Design review of a nanobody against a Streptomycetaceae serine protease inhibitor

The target is a serine protease inhibitor from Streptomycetaceae, possibly a single domain of it.

Target sequence: MTDDDDFDLASLRSWPHLVGVDVDEARAVIEAEDPDLHVGPVPTDHDVTCDFWPDRVWLWFDPDTRLVSQTPRVG

Starting nanobody, numbered sequentially along the chain: QVQLAETGGGLVQPGGARTLSCAASESISSFIEMGWYRQAPGKPRELVAEITRGGSTLYGDSLKGRFTISRDNAANTVNLQMNNLAPEDTALYYCNALSPSGGTLSLYWGQGTQVTVSS

Predicted structure:
């Protein structure tokens, strides 16, 4: 449908208001909103696979504070 | 390893304006997105702005309208224009970048630059 060569991450669902929220609480919010999503918490000093899944949300968090550090987004 | 360096912080009067810049050790065109976040003392970090490789932007809910993120490919920087600053904008401002490399995706952060809005 769209031009896939210029895939735009900003068009995917995101949760910018969850930055700074406890990672377990943020996970619960996302899962309550859409139970079909696979939420994967990721400490900010780790890497993830460089691929795309339409039902996955990487949930980056600071391992010391356990607060979400990056805007969560589908992908 | 990608390194990010923020500049442009300092003291500013209420109602003033300031531009922050984030210089990268690699071409910014290689990142899938870059962003600005801020953290005031005693508060959690919050999104200020982000910009994708394709040029689309997203702003924090309470900051929309006063702040503008942009890329400057010639300078190899991502910039944050801040207008009509108020004491509640006092914070340490961080740049980040999401970088693909070798089949993995890594998140890099700068050290931050302090913006202080005097009342």
């Amino acid at each position: 449908m769209t031009d896939d060569d210029d895939f735009d991450l900003a068009s995917l669902r995101s949760w910018p208001h969850l930055v700074g929220v406890d990672v377990d609480e943020a996970r619960a919010v996302i899962e309550a909103e859409d139970p079909d999503l696979h939420v994967g918490p990721v400490p900010t000093d780790h890497d993830v696979t460089c691929d795309f899944w339409p039902d996955r949300v990487w949930l980056w968090f600071d391992p010391d504070t356990r607060l979400v550090s990056q805007t969560p987004r589908v992908g | 390893q990608v390194q990010l360096a923020e500049t442009g912080g300092g003291l500013v009067q209420p109602g003033g304006a300031r531009t922050l810049s984030c210089a990268a050790s690699e071409s910014i065109s290689s990142f899938i997105e870059m962003g600005w976040y801020r953290q005031a003392p005693g508060k959690p970090r919050e999104l200020v702005a982000e910009i994708t490789r394709g040029g689309s932007t997203l702003y924090g809910d309470s900051l929309k309208g006063r702040f503008t993120i942009s890329r400057d490919n010639a300078a190899n920087t991502v910039n944050l224009q801040m207008n009509n600053l108020a004491p509640e904008d006092t914070a340490l401002y961080y740049c980040n970048a999401l970088s693909p490399s070798g089949g993995t995706l890594s998140l890099y952060w700068g050290q931050g630059t302090q913006v202080t809005v005097s009342s």

All structures here are computed, so every effect on binding is a prediction, not a measurement.

In the first trial, the Leu58Asp variant has far poorer predicted recognition of the target than the starting design. Leu58, in the binder's CDR2, rests against target Pro16, whereas the aspartate variant cannot be placed reliably on the target. A charged carboxylate probably suits this nonpolar contact poorly. The starting design remains the running best.

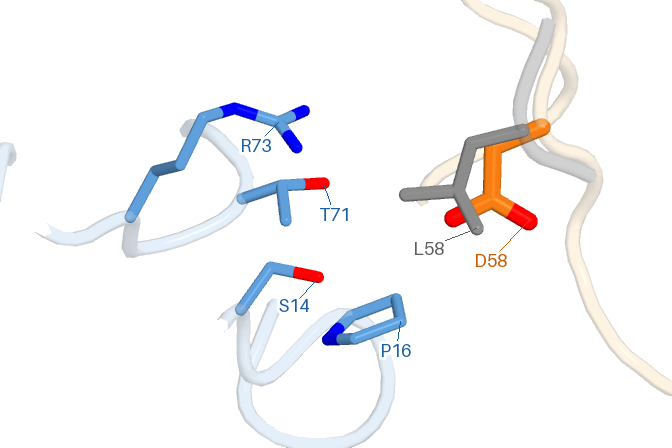
Leu58Asp near target Ser14, Pro16, Thr71 and Arg73, with the old side chain gray, the new one orange and target residues blue. Each close-up shows one of several predicted models, with close polar atoms joined by dashes; a bond that most other predictions lack is treated as absent in the text.

Applied to the running best, Leu105Ile in CDR3 is predicted to be about binding-neutral. Both residues form a backbone-to-backbone hydrogen bond with target Val48 and touch target Cys50. Isoleucine gives up the packing against Val48, while binder Leu98 gains contact with target Trp60. The backbone bond may matter more than the exact aliphatic shape. Leu105 stays.

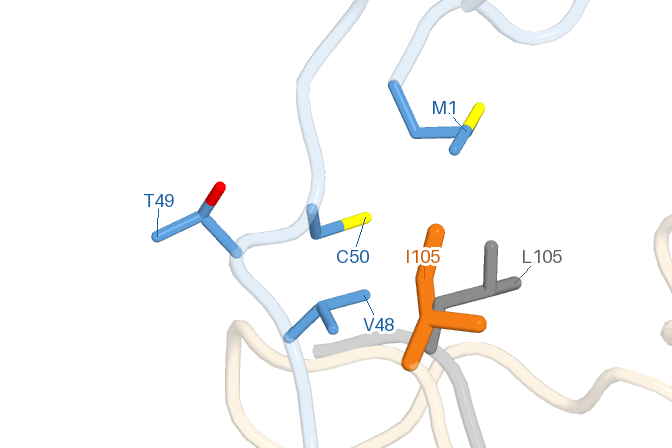
Leu105Ile beside target Val48, Thr49 and Cys50.

Carrying Ser56Phe and Leu58Val in CDR2, the binder is predicted to bind far worse than the running best. No dependable complex emerges. Phenylalanine cannot reproduce the hydrogen bond from Ser56 to target Asp8, and valine has less reach than leucine toward target Pro16. Either mutation could be responsible, and both are dropped.

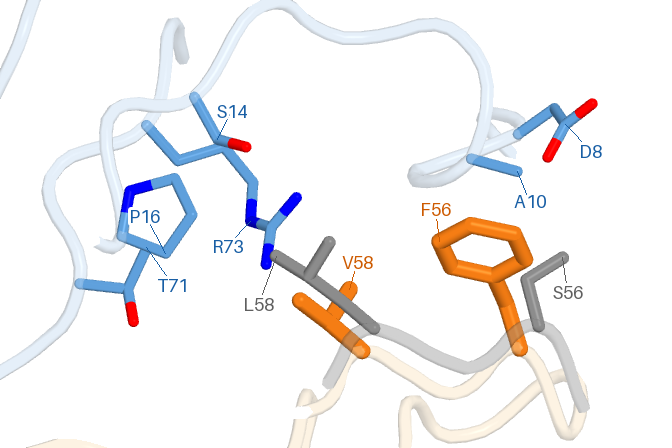
Ser56Phe and Leu58Val with target Asp8, Ala10, Ser14 and Pro16.

In the Leu105Tyr variant, modeled recognition is far poorer than in the running best. Leucine fits against target Val48 and Cys50, but with tyrosine the binding position becomes uncertain. A large, rigid ring may be hard to accommodate where the two backbones pair, so leucine is retained.

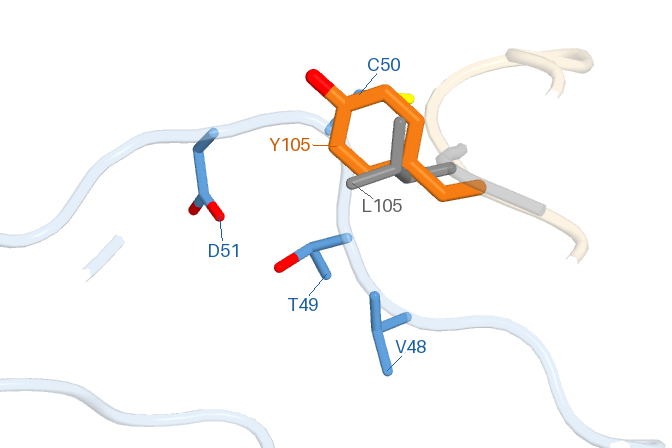
Leu105Tyr alongside target Val48, Thr49, Cys50 and Asp51.

Applied to the running best, Thr104Arg in CDR3 strongly favors predicted binding. Threonine only grazes target Asp47, Val48 and Cys50. Arginine forms a salt bridge with that aspartate, hydrogen-bonds to the backbone of target Asp47 and Val48, and lies along both and target Thr49. Its length and positive charge appear well matched to this acidic loop.

Elsewhere, binder Arg45 gains contact with target Val19. Binder Ile32 and Thr52 lose touch with target Leu9 and Ala10, respectively, and Ser106 loses its hydrogen bond to target Asp47. This variant becomes the running best.

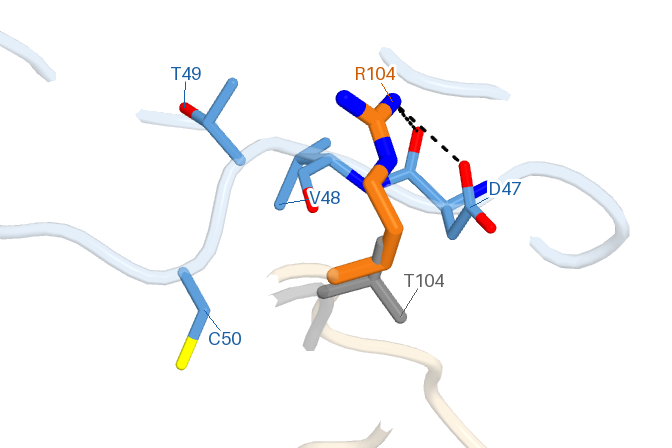
Thr104Arg with target Asp47, Val48, Thr49 and Cys50.

Carrying Thr57Glu in CDR2, the binder is expected to bind worse than the running best. Threonine just brushes target Leu9, and glutamate finds no lasting partner. Extra negative charge may be unwelcome near the target's acidic N-terminal region, though the contacts do not establish this. Thr57 stays.

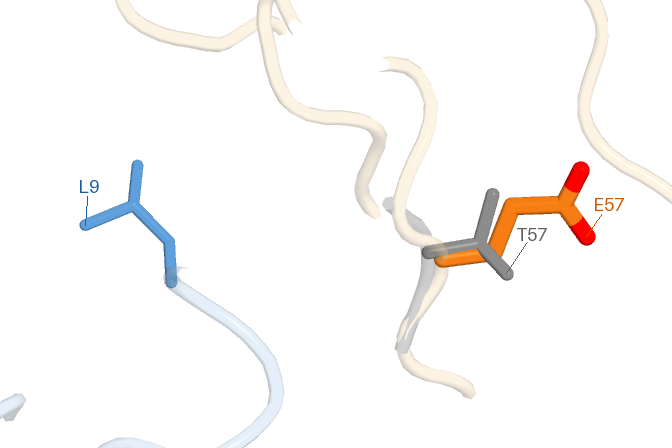
Thr57Glu near target Leu9.

In the Arg104Tyr variant, predicted recognition is poorer than in the running best. Tyrosine still leans on target Asp47, but the salt bridge, the hydrogen bonds to the target backbone and the packing against target Val48 and Thr49 disappear. Binder Ser106 regains its bond to that aspartate, apparently too little compensation. Bulk alone does not seem to replace arginine, which is kept.

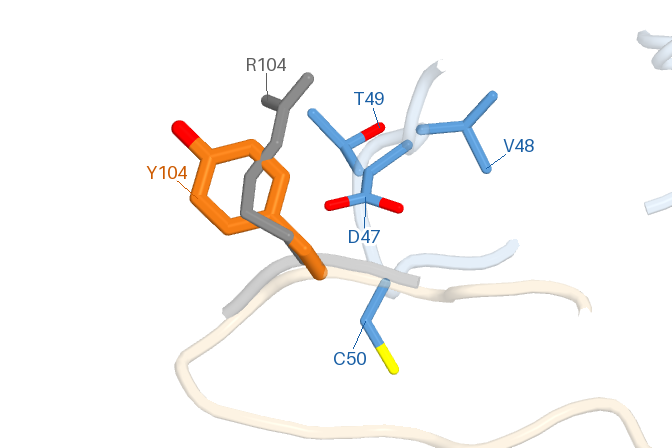
Arg104Tyr beside target Asp47, Val48, Thr49 and Cys50.

Applied together, Arg104Tyr and Leu107Tyr strongly disfavor modeled binding relative to the running best. Besides removing the arginine, this trial replaces a CDR3 leucine that sits against target Trp60 and Gln70, and it yields no trustworthy arrangement. The drop exceeds that of Arg104Tyr alone, suggesting that Tyr107 adds a penalty in this setting. Neither is adopted.

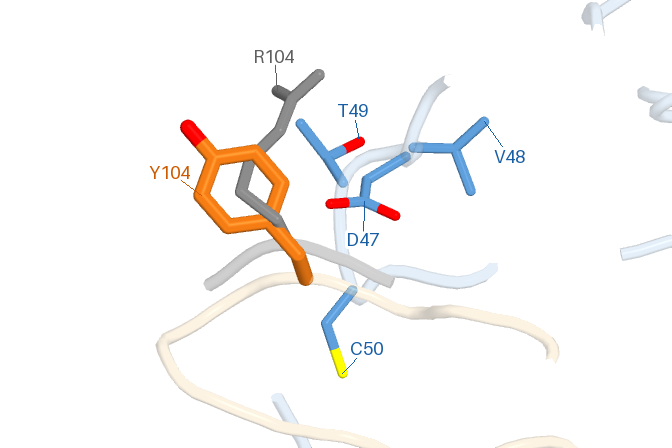
The Arg104Tyr mutation of this pair, with target Asp47, Val48, Thr49 and Cys50.

Carrying Leu58Ile and Leu105Ile, the binder is predicted to bind far worse than the running best. Leu58 by now contacts target Leu9, and Leu105 lies against target Val48 and Cys50, but the double variant has no well-defined placement. Since Leu105Ile was tolerated earlier, suspicion falls on the branching of Ile58 close to the backbone, although that mutation is not tested alone. Both leucines remain.

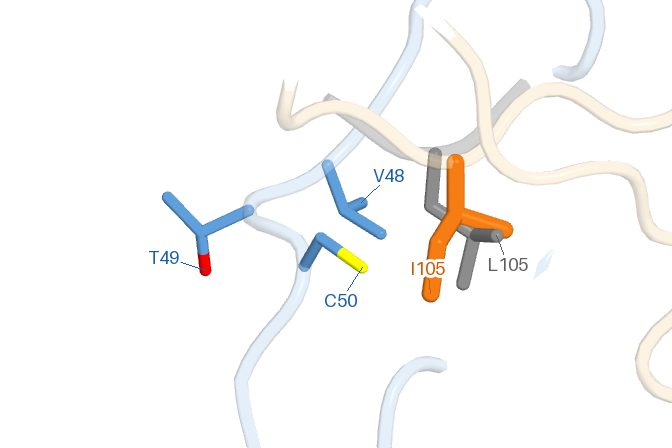
The Leu105Ile mutation of this pair, with target Val48, Thr49 and Cys50.

In the Pro100His variant, computed recognition is far poorer than in the running best. This CDR3 proline makes only glancing contact with target Cys50, yet without it the model cannot settle on a complex. So small a contact does not explain the loss. Proline restricts the backbone and may help shape the loop, and it stays.

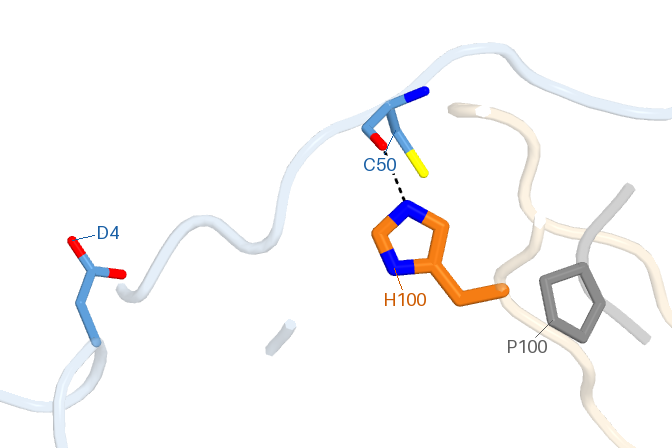
Pro100His near target Asp4 and Cys50.

Applied to the running best, Glu50Leu in CDR2 favors predicted binding. The glutamate's salt bridge with target Arg73 gives way to leucine packing against target Leu9, and binder Leu47 gains contact with target Pro16. A salt bridge must repay the cost of stripping water from its charges, so nonpolar packing may be the better bargain here. This variant is the new running best.

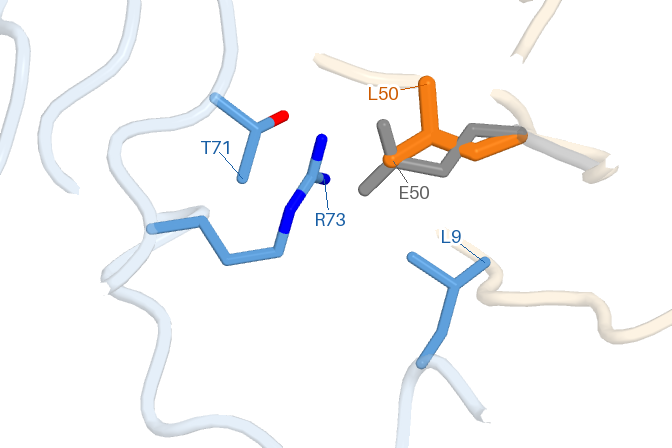
Glu50Leu with target Leu9, Thr71 and Arg73.

Carrying Leu107Tyr alone, the binder is expected to bind far worse than the running best. Leucine nestles against target Trp60 and Gln70, while the tyrosine variant gives no credible bound structure. The larger ring may not fit with CDR3 arranged as it is, and the mutation is set aside.

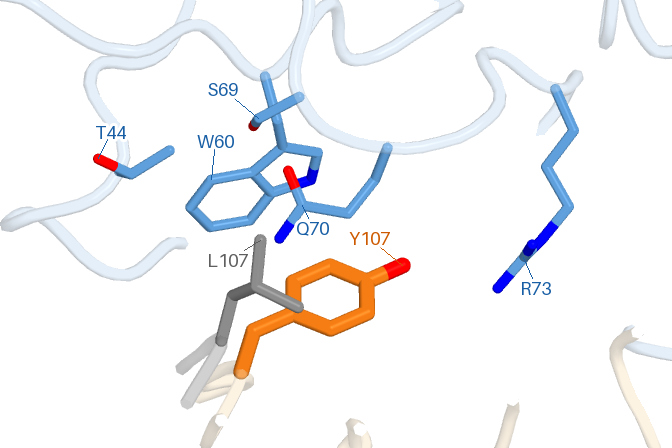
Leu107Tyr among target Thr44, Trp60, Ser69, Gln70 and Arg73.

In the variant combining Ser106Arg and Leu107Tyr, predicted recognition is improved over the running best. Serine hardly reaches target Asp47, whereas Arg106 lies against it and hydrogen-bonds to the backbone of target Asp45. Tyr107 keeps leucine's partners, target Trp60 and Gln70. Binder Arg45 gains a hydrogen bond to the backbone of target Ser69, and binder Trp109 meets Gln70, which loses its hydrogen bonds to binder Glu33, Tyr37 and Asn96.

Because Leu107Tyr alone fares so poorly on the same background, Arg106 appears to make the ring acceptable, perhaps by anchoring the loop. Whether tyrosine itself adds anything is unknown. The pair is carried forward in the running best.

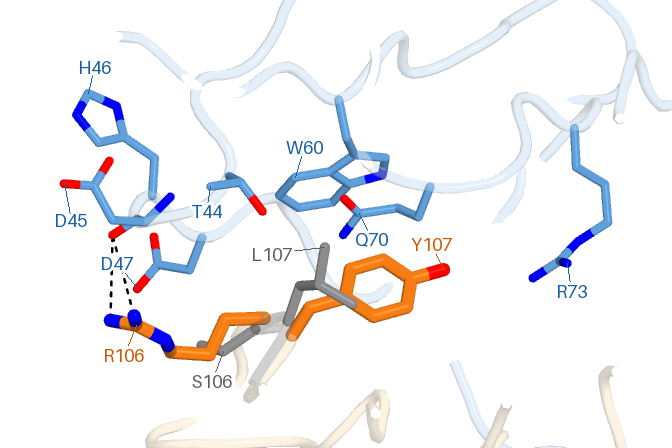
Ser106Arg and Leu107Tyr with target Asp45, Asp47, Trp60 and Gln70.

Applied to the running best, Arg106Tyr with Tyr107Gln strongly disfavors computed binding. Tyr106 still touches target Asp47 but lacks the positive charge and the bond to the backbone of target Asp45. Gln107 contacts target Trp60 and hydrogen-bonds to target Gln70, which binder Trp109 no longer touches. Binder Gly54 gains a backbone hydrogen bond to target Asp6, and Leu105 regains packing against target Val48. Losing the arginine is a plausible cause, but the two mutations cannot be separated, and both are discarded.

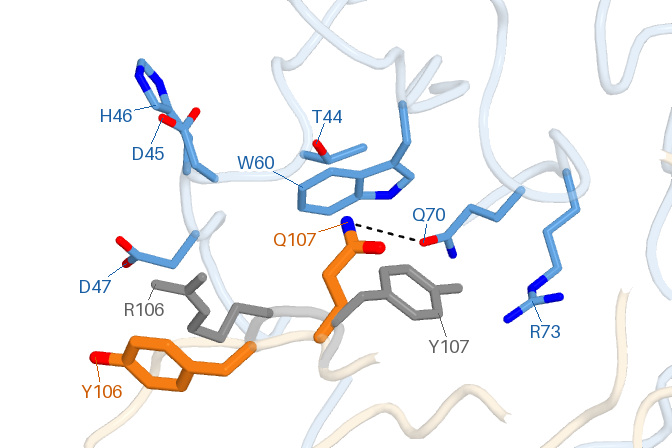
Arg106Tyr and Tyr107Gln with target Asp45, Asp47, Trp60 and Gln70.

Carrying Leu105Ser, the binder is predicted to bind much like the running best. Serine preserves the backbone hydrogen bond with target Val48 but gives up contact with target Cys50. Binder Arg104 loses touch with target Thr49, while Gly54 gains a backbone bond to target Asp6. Side-chain packing at position 105 thus seems dispensable, though with no clear gain leucine stays.

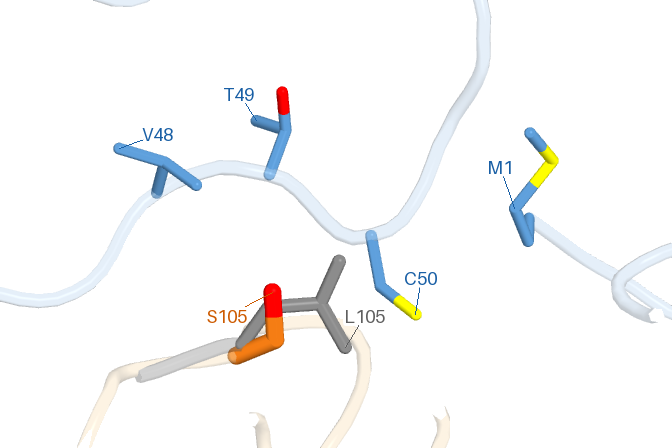
Leu105Ser beside target Val48, Thr49 and Cys50.

In the Leu105Phe variant, modeled recognition is far poorer than in the running best. Phenylalanine keeps the backbone bond to target Val48 and the contact with target Cys50, and adds packing against Val48, so the contacts do not account for the result. Together with the tyrosine trial, it suggests that aromatic rings fit poorly here. The running best is unchanged.

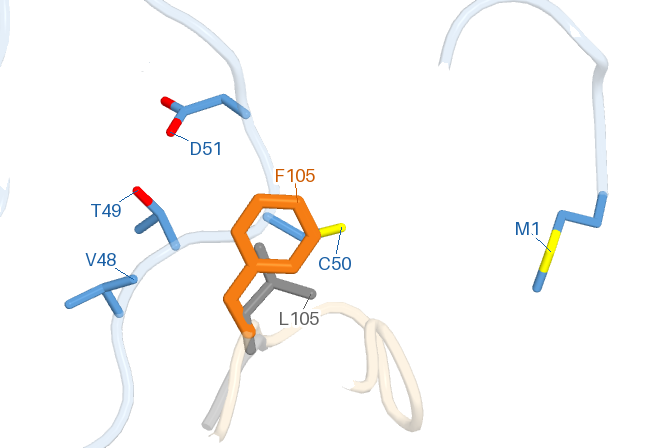
Leu105Phe alongside target Val48, Thr49, Cys50 and Asp51.

Applied to the running best, Ile32Leu in CDR1 disfavors predicted binding. Neither residue holds a persistent contact with the target, but binder Leu47 loses its contact with target Pro16. The effect may be indirect, through the binder's own packing. Ile32 is retained.

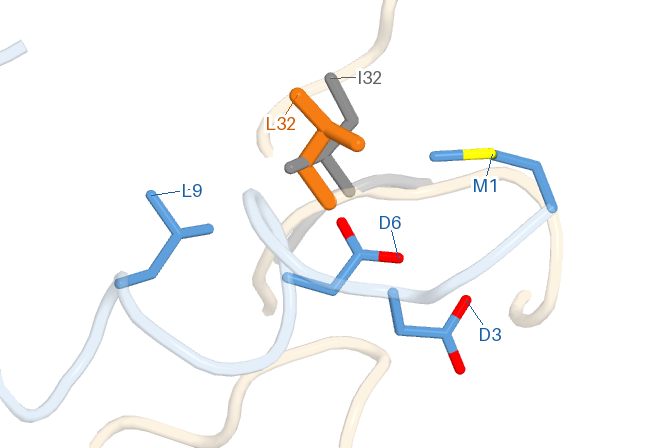
Ile32Leu near target Met1, Asp3, Asp6 and Leu9.

The best design overall carries Glu50Leu, Thr104Arg, Ser106Arg and Leu107Tyr. It is predicted to bind far better than the starting design, with a confidently modeled interface.

Final sequence: QVQLAETGGGLVQPGGARTLSCAASESISSFIEMGWYRQAPGKPRELVALITRGGSTLYGDSLKGRFTISRDNAANTVNLQMNNLAPEDTALYYCNALSPSGGRLRYYWGQGTQVTVSS

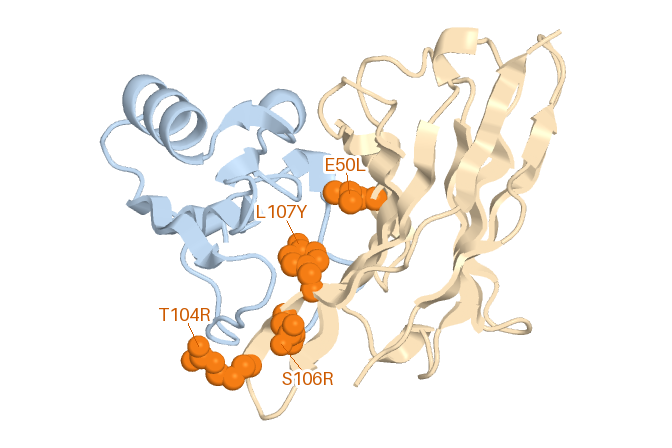
The final complex, with the target pale blue, the binder pale orange and the side chains that differ from the start as orange spheres.

For this target, the predictions favor long, positively charged side chains facing its loop from Asp45 to Thr49: arginine at binder position 104 most clearly, and at 106 as tested alongside Tyr107. Between them, position 105 pairs with the backbone of target Val48 and accepts leucine, isoleucine or serine. Position 107 covers target Trp60 and Gln70 with leucine, or with tyrosine when Arg106 is present.

Around target Leu9, the models favor keeping binder Leu58 and prefer leucine to glutamate at 50, although Leu50's own contact is not evident in the final model. Binder Ser56 bonds to target Asp8, and Glu33 supplies a salt bridge to target Arg73. The framework also carries the interface, though it is untested by mutation: binder Tyr37, Pro44, Arg45, Leu47 and Trp109 together meet target Pro16, Val19, Gly20, Thr44 and Ser69 through Thr71.

The predictions argue against acidic residues at binder positions 57 and 58, aromatic rings at 105, and tyrosine in place of Arg104. They also favor leaving Pro100 and Ile32 alone, however little these touch the target.